Interviewer: The target is glutaredoxin-C9-like from Impatiens glandulifera, with the sequence: MSKLTIPIPIPKDDYHVMKNMISQNAVTIVGMRDCCMVHVVEHLIHGFGARLTTYNIDEEDKMNALDQLGRIINGVGEDKVSYKQLPLVFIGGRLFGGVDRVISSHVRAELIPALKEVGAMWV

The starting minibinder is: MLEKILELRELVKEYLPYSIKKRIERAERKERAKGDAGSEESKRELRREKRRVLREQTENFAYELRILKRLLREYERQEARKKKGGGNN

Backbone model:
């Protein structure tokens, strides 16, 4: 095998896909594929009649996707996002928070106002 | 507030078995796609993936339970304040 040859497939460029999805959609969920809490968050937001888009991270892409997600949230050279922080929810192109923040906001009746502020809900 | 906490607990109970099932099915499908299905190496790899899925889901479930328990304690504190007439805490 040659040091000049890439011996494994180059990971997908998730940065631009995720960044565009986050900026172009009122609600974006980024999480691991088939994650229970992704389904719970989707259920809550769909239940309010809000439009959402989910970016599912596959296990084989996990490390690269987390690195690129950290670049979106924290900028270049900052701490990496851990998979234990997923799912992360973006509202209006800005990080809203993880599972703890979504659940807490829902329980405190703060989630619907946040969705309305960015025009994510149909009346 | 209590109603929303209970709703969340029911959603987790509904989606957790589904999530485990889908992850195992995906692992099985990936092993078949390698073209060596039925080999001892393929069987060992699938068993390893199933154990990893179950371990990760157990850890995720424990984490989710901690969040719900914290929110329930917060709710109980809020109800105690209402009973005292909105105390100064």
């Amino acid at each position: 095998m040659s040091k000049l040859t890439i011996p494994i497939p180059i990971p997908k460029d998730d940065y631009h896909v995720m960044k565009n999805m986050i900026s172009q959609n009122a609600v974006t969920i980024v999480g691991m594929r088939d994650c229970c809490m992704v389904h719970v968050v989707e259920h809550l937001i769909h239940g309010f009649g809000a439009r959402l888009t989910t970016y599912n991270i596959d296990e084989e892409d996990k490390m690269n996707a987390l690195d690129q997600l950290g670049r979106i949230i924290n900028g270049v050279g900052e701490d990496k996002v851990s998979y234990k922080q997923l799912p992360l929810v973006f509202i209006g192109g800005r990080l809203f928070g993880g599972v703890d923040r979504v659940i807490s906001s829902h329980v405190r009746a703060e989630l619907i106002p946040a969705l309305k502020e960015v025009g994510a809900m149909w009346v | 507030m209590l109603e929303k906490i209970l709703e969340l607990r029911e959603l987790v109970k509904e989606y957790l078995p589904y999530s485990i099932k889908k992850r195992i099915e995906r692992a099985e499908r990936k092993e078949r796609a390698k073209g060596d299905a039925g080999s001892e190496e393929s069987k060992r790899e699938l068993r390893r993936e199933k154990r990893r899925v179950l371990r990760e889901q157990t850890e995720n479930f424990a984490y989710e339970l901690r969040i719900l328990k914290r929110l329930l304690r917060e709710y109980e504190r809020q109800e105690a304040r209402k009973k005292k007439g909105g105390g100064n805490n």

Designer: Everything here is computational: structures and outcomes alike come from prediction, not from an assay.

Interviewer: Arg70, on the binder's second helix, forms a salt bridge with target Asp100 but lies near the target's positive Arg108. Is p.Arg70Tyr an upgrade?

Designer: No, more of a predicted sidegrade, so the start remains the running best. Tyrosine makes no lasting contact with the target. Losing an attraction and a repulsion together may roughly cancel out.

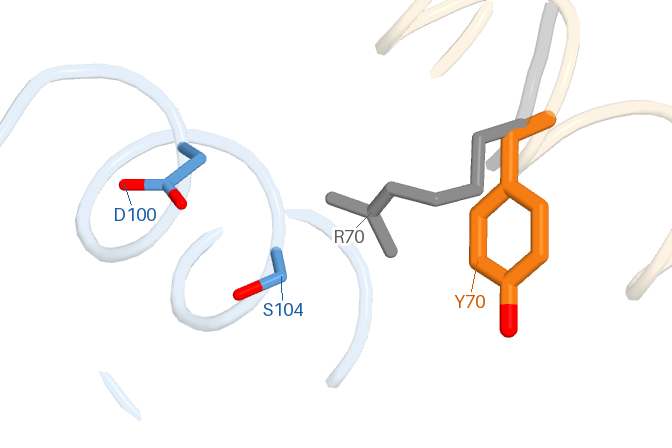
The p.Arg70Tyr site, with the old side chain in gray, the new one in orange, and target Asp100 and Ser104 in blue. These views use one predicted model apiece and draw its polar contacts as dashes; some don't hold up in repeat predictions, and the text doesn't count them.

Interviewer: Lys4, on the binder's first helix, rests against target His106 and Val107. Keep or toss p.Lys4Arg, binding-wise?

Designer: Keep; predicted binding improves, and this variant becomes the running best. Arginine holds both contacts and also reaches target Ala109. Its longer side chain and broad, flat tip probably cover the end of that target helix better.

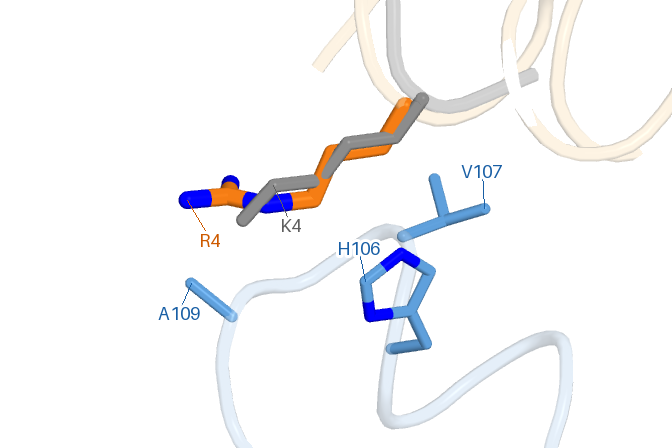
The change p.Lys4Arg beside target His106, Val107 and Ala109.

Interviewer: Binder Tyr15, in the first helix, lies against target His39, Val40 and His43, and hydrogen-bonds to His43. Does p.Tyr15Phe hurt or help binding?

Designer: Neither, by prediction, so tyrosine stays. Phenylalanine touches the same residues but lacks the hydroxyl for the hydrogen bond, which suggests that bond adds little here.

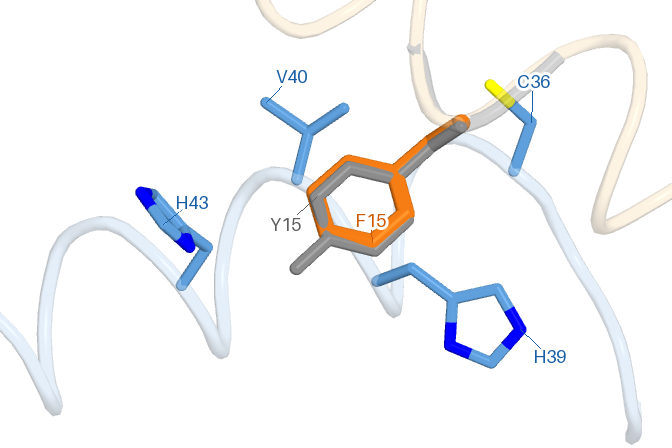
The change p.Tyr15Phe with target Cys36, His39, Val40 and His43.

Interviewer: A turn earlier, binder Leu11 nestles against target Val40, His43 and Leu44. True or false: p.Leu11Phe would boost affinity.

Designer: False; predicted affinity drops sharply, and leucine stays. This variant cannot be placed reliably on the target, so there are no new contacts to read. A rigid aromatic ring may be too bulky for a space that suits leucine.

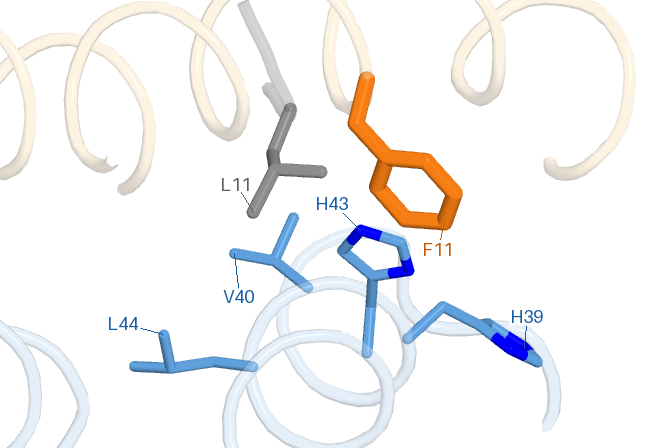
The change p.Leu11Phe among target His39, Val40, His43 and Leu44.

Interviewer: On the second helix, binder Leu71 touches target Ile103, Ser104 and Val107. Is p.Leu71Tyr an upgrade?

Designer: No, it is modelled as a sidegrade and is not carried forward. Tyrosine still meets target Ser104 and Val107 but loses Ile103. This site seems to have room for a ring without gaining anything from it.

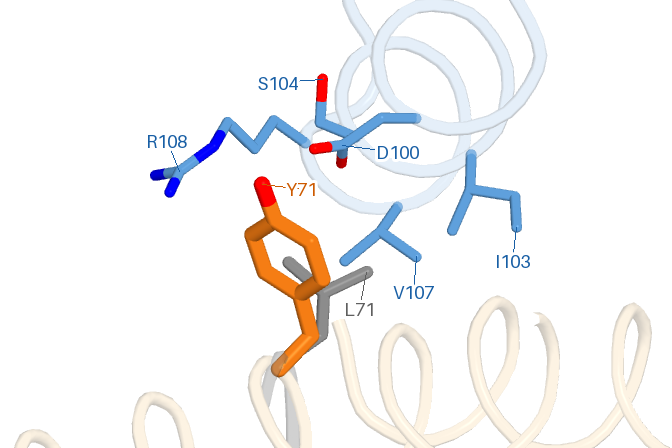
The change p.Leu71Tyr with target Asp100, Ile103, Ser104, Val107 and Arg108.

Interviewer: Binder Tyr15 still covers target His39, Val40 and His43, with its hydrogen bond to His43. Keep or toss p.Tyr15Ala?

Designer: Toss; predicted binding is far worse. Alanine reaches only target His39, although binder Val12 now meets target Val40. Since phenylalanine is tolerated, the likely cost in this design is the lost ring surface, more than the lost hydrogen bond.

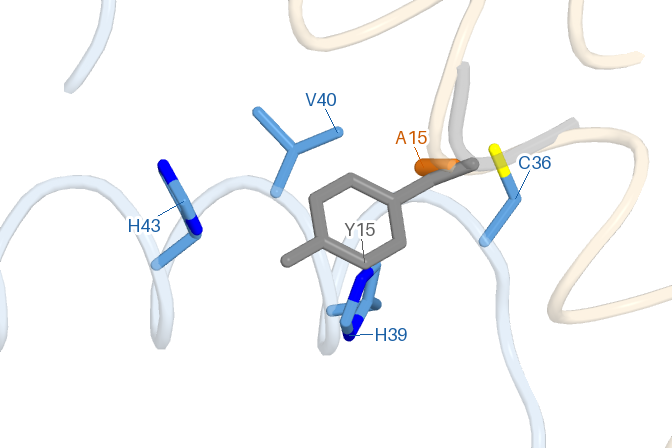
The change p.Tyr15Ala facing target Cys36, His39, Val40 and His43.

Interviewer: Binder Arg4 spans target His106, Val107 and Ala109. Say whether p.Arg4Thr hurts or helps.

Designer: It hurts predicted binding badly, so arginine stays. Threonine reaches only target His106. Binder Glu7 and Leu8 also lose their contacts with that histidine, and binder Leu71 leaves target Val107. A short, uncharged side chain apparently loosens this whole end of the interface.

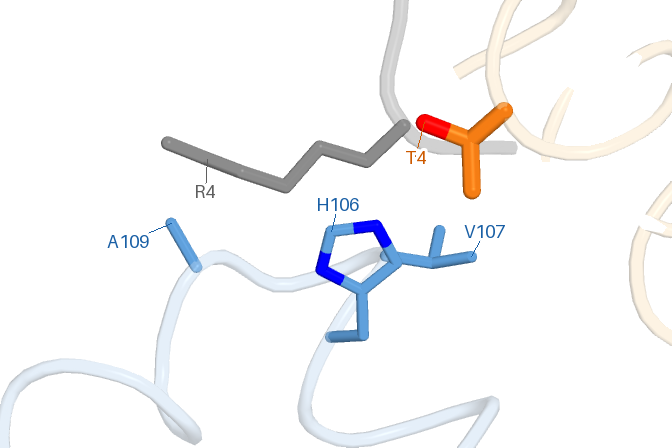
The change p.Arg4Thr near target His106, Val107 and Ala109.

Interviewer: Gln57, on the binder's second helix, only grazes target Asp34 and Cys36. True or false: p.Gln57Glu would boost affinity.

Designer: True, computed affinity goes up, making this the running best. Glutamate settles against target Cys36, while binder Leu16 eases off it. Binder Arg52 makes a salt bridge with target Glu59, though like charges also draw close: binder Arg52 to target Lys62, and binder Glu56 to target Glu59. Target Cys36 begins a helix, where exposed backbone NH groups often welcome a negative charge, which may explain the gain.

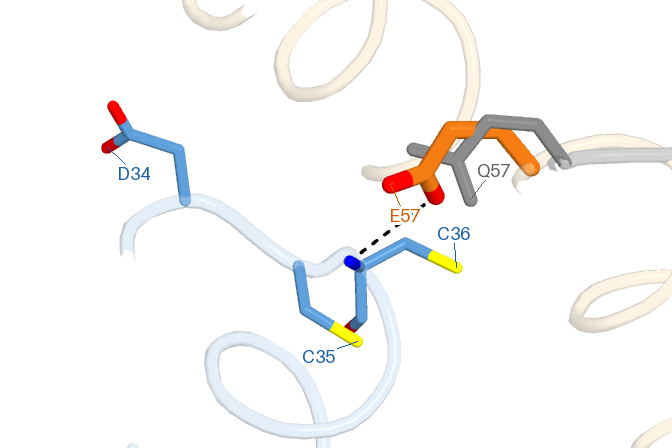
The change p.Gln57Glu beside target Asp34, Cys35 and Cys36.

Interviewer: With Glu57 in the binder, its Tyr15 still lies on target His39, Val40 and His43 and hydrogen-bonds to His43. Is p.Tyr15Ala an upgrade in this setting?

Designer: Yes, a predicted upgrade, and it joins the running best. Alanine again touches only target His39, while binder Arg52 now presses against target Glu59 and binder Tyr63 meets target Met37. The contacts don't fully explain the reversal. Perhaps, with Glu57 holding the binder in place, removing the ring lets the second helix settle closer. A change's effect can depend on the rest of the sequence.

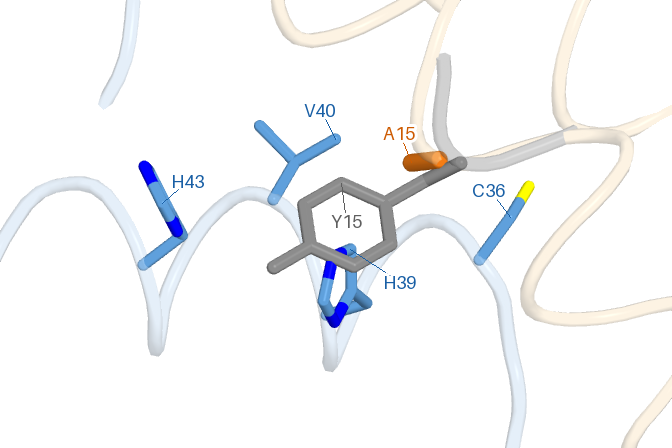
The change p.Tyr15Ala in the Glu57 binder, with target Cys36, His39, Val40 and His43.

Interviewer: Lys22, on the binder's first helix, leans on Asp34 in a target loop. Keep or toss p.Lys22Arg?

Designer: Either. Predicted binding is about the same, and the running best retains lysine. Arginine keeps the contact and adds a salt bridge to target Asp34. Such pairs compete with water, which may be why this one brings no clear gain.

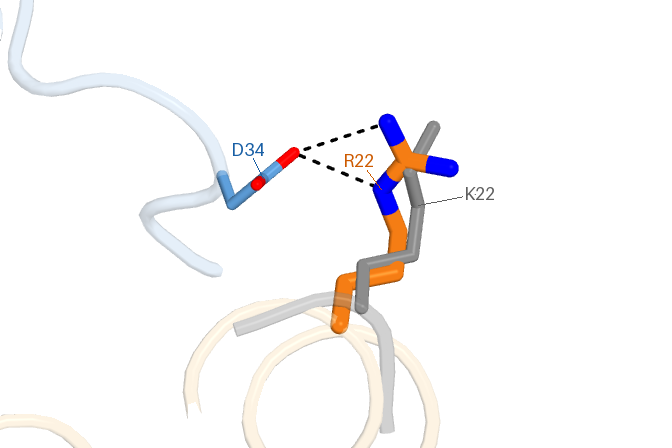
The change p.Lys22Arg next to target Asp34.

Interviewer: Binder Arg4 now hydrogen-bonds to the backbone of target His106 and Val107, besides lying against both and Ala109. Does p.Arg4Met hurt or help?

Designer: It hurts greatly in the prediction, so arginine stays. Methionine only skims target His106. Binder Leu8 loses target Ile103, and distant binder Arg23 loses target Asp34, suggesting a shifted pose. Length alone seems insufficient without a positive tip that can donate hydrogen bonds.

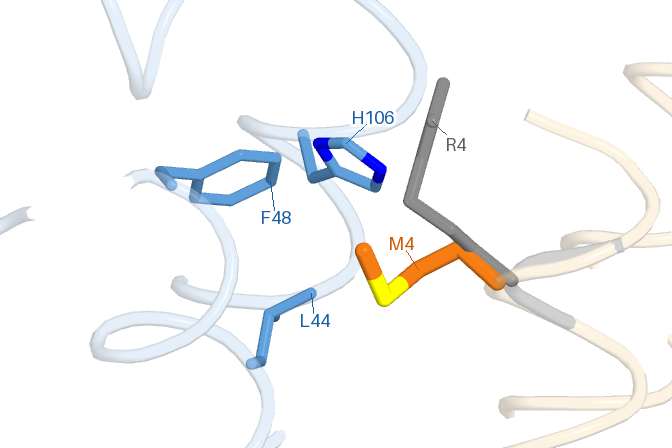
The change p.Arg4Met, with the old binder laid onto the new pose, and target Leu44, Phe48 and His106.

Interviewer: Glu7, on the binder's first helix, just brushes target His106. True or false: p.Glu7Asp would boost affinity.

Designer: False; expected affinity stays level, and glutamate remains. The shorter aspartate has no consistent target partner, and binder Tyr63 loses touch with target Val99. The original contact is probably too marginal to matter much.

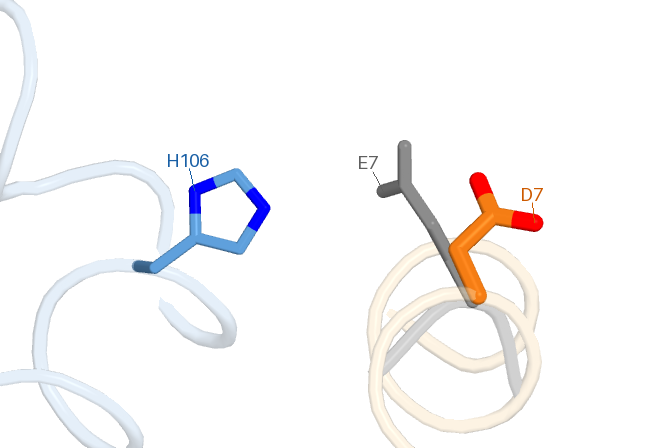
The change p.Glu7Asp near target His106.

Interviewer: Binder Arg4 has its backbone hydrogen bonds to target His106 and Val107 and its reach to Ala109. Is going back with p.Arg4Lys an upgrade?

Designer: No, a computed sidegrade, so arginine is retained. Lysine rests on target His106 and Val107 without those bonds or the Ala109 contact. Arginine's earlier edge does not show here, and the contacts don't say why. Set against threonine and methionine, the shared asset seems to be a long, positively charged side chain.

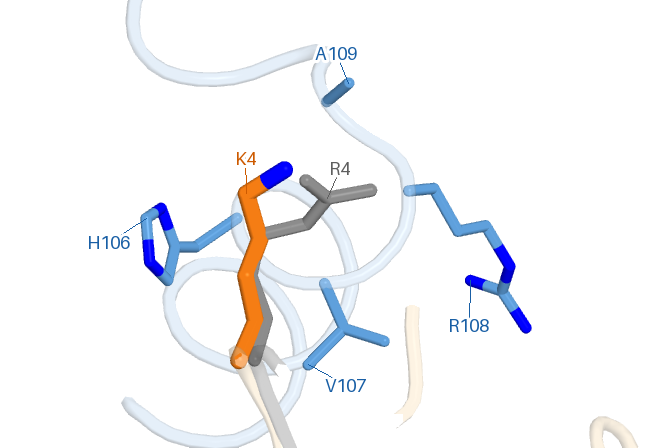
The change p.Arg4Lys with target His106, Val107, Arg108 and Ala109.

Interviewer: Leu16, on the binder's first helix, now has only a glancing contact with target Cys36. Keep or toss p.Leu16Ala?

Designer: Either; modelled binding is essentially unaffected, and leucine stays. Alanine touches that cysteine just as faintly, so the larger side chain probably contributes little in this pose.

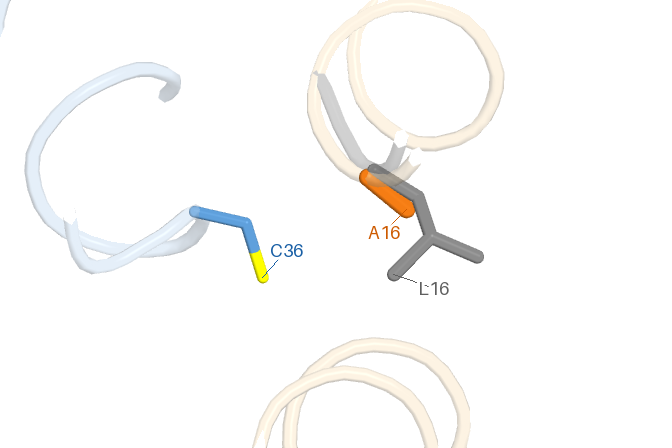
The change p.Leu16Ala beside target Cys36.

Interviewer: Binder Ala15 touches only target His39. Say whether p.Ala15Thr hurts or helps.

Designer: Neither, according to the prediction, so alanine remains. Threonine keeps target His39 and adds Cys36 and Val40. The extra contact may be offset by threonine's poorer fit in a helix or by partly burying its hydroxyl.

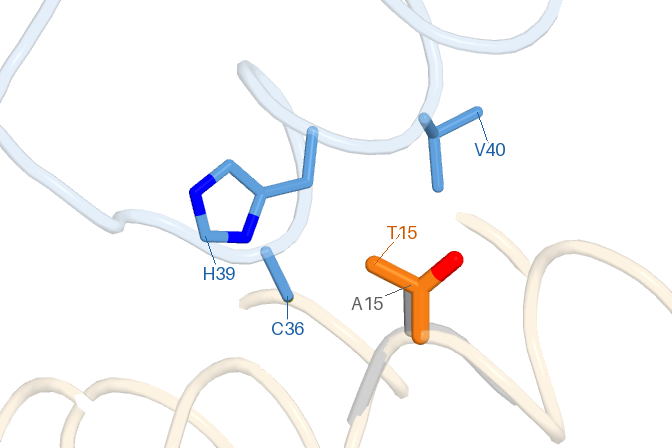
The change p.Ala15Thr facing target Cys36, His39 and Val40.

Interviewer: Binder Glu57 sits against target Cys36 and now hydrogen-bonds to its backbone. True or false: p.Glu57Ile would boost affinity.

Designer: False; predicted affinity falls steeply, and glutamate stays. Isoleucine finds no stable contact. Binder Arg4 also loses its hydrogen bond to target Val107, binder Leu11 leaves target Val40, and binder Arg52 no longer presses on target Glu59. A hydrocarbon side chain cannot accept a hydrogen bond, and the scattered losses suggest that glutamate helps position the whole binder.

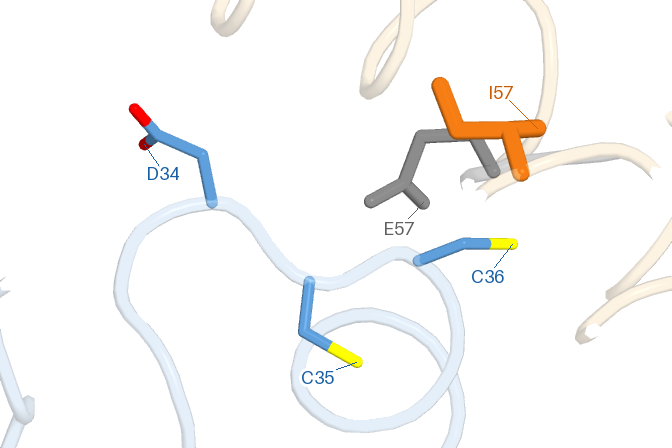
The change p.Glu57Ile with target Asp34, Cys35 and Cys36.

Interviewer: Ser19, on the binder's first helix, hydrogen-bonds to the backbone of target Asp34 and Cys36 and tucks against that cysteine. Is p.Ser19Leu an upgrade?

Designer: No, a large predicted downgrade, so serine stays. No trustworthy bound arrangement emerges, leaving the cause uncertain. Leucine lacks the hydroxyl and probably crowds a spot where the binder comes very close to the target's backbone.

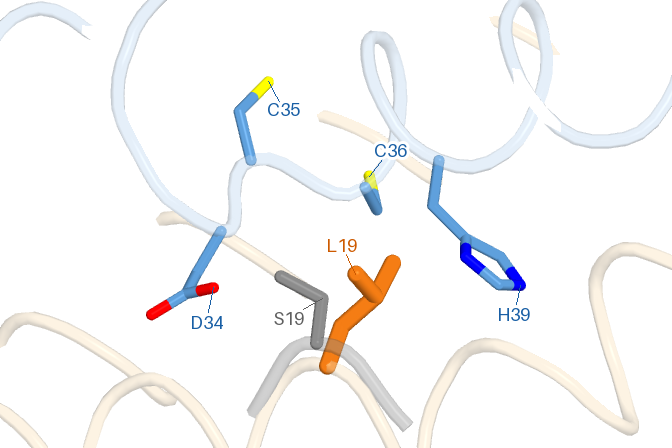
The p.Ser19Leu variant laid onto the earlier design's pose, with target Asp34, Cys35, Cys36 and His39.

Interviewer: Which variant ranks best overall?

Designer: The one carrying p.Lys4Arg, p.Gln57Glu and p.Tyr15Ala. Its predicted binding is far better than the start's, and its interface is modelled with confidence. Its sequence is: MLERILELRELVKEALPYSIKKRIERAERKERAKGDAGSEESKRELRREKRRVLREETENFAYELRILKRLLREYERQEARKKKGGGNN

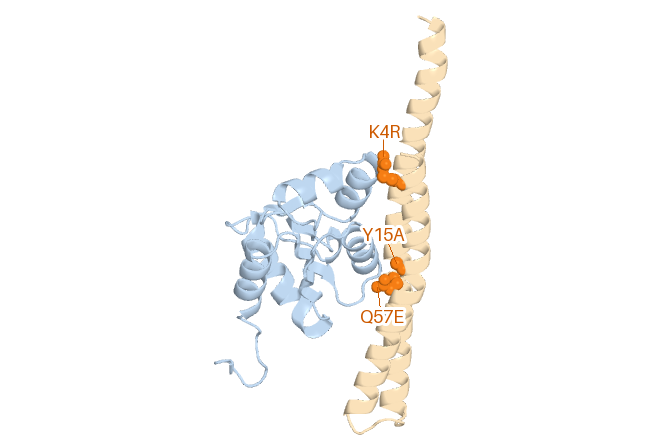
The whole final complex, with the target in pale blue, the binder in pale orange, and side chains that differ from the start as orange spheres.

Interviewer: What does this target want from a binder?

Designer: The predictions favor polar anchors on the target's backbone, with a close hydrophobic fit between them. Around target Asp34 and Cys36, they favor a small hydrogen-bonding serine at binder position 19 and a negative glutamate at 57. At target His106 and Val107, they favor a long, positive side chain at binder position 4, either arginine or, in the final design, lysine. In between, binder Leu11 suits the surface at target Val40 and His43.

Binder position 15 depends on context: a ring is favored alongside Gln57, but alanine or threonine alongside Glu57. Binder Leu8, Ile67 and Leu71 also cover the patch around target Ile103, though of these only position 71 is varied. The changes at binder positions 7, 16, 22, 70 and 71 make little predicted difference, even when a salt bridge comes or goes.

The predictions argue against a short or uncharged residue at binder position 4, an aromatic ring at 11, and hydrophobic replacements for the backbone-binding residues at 19 and 57.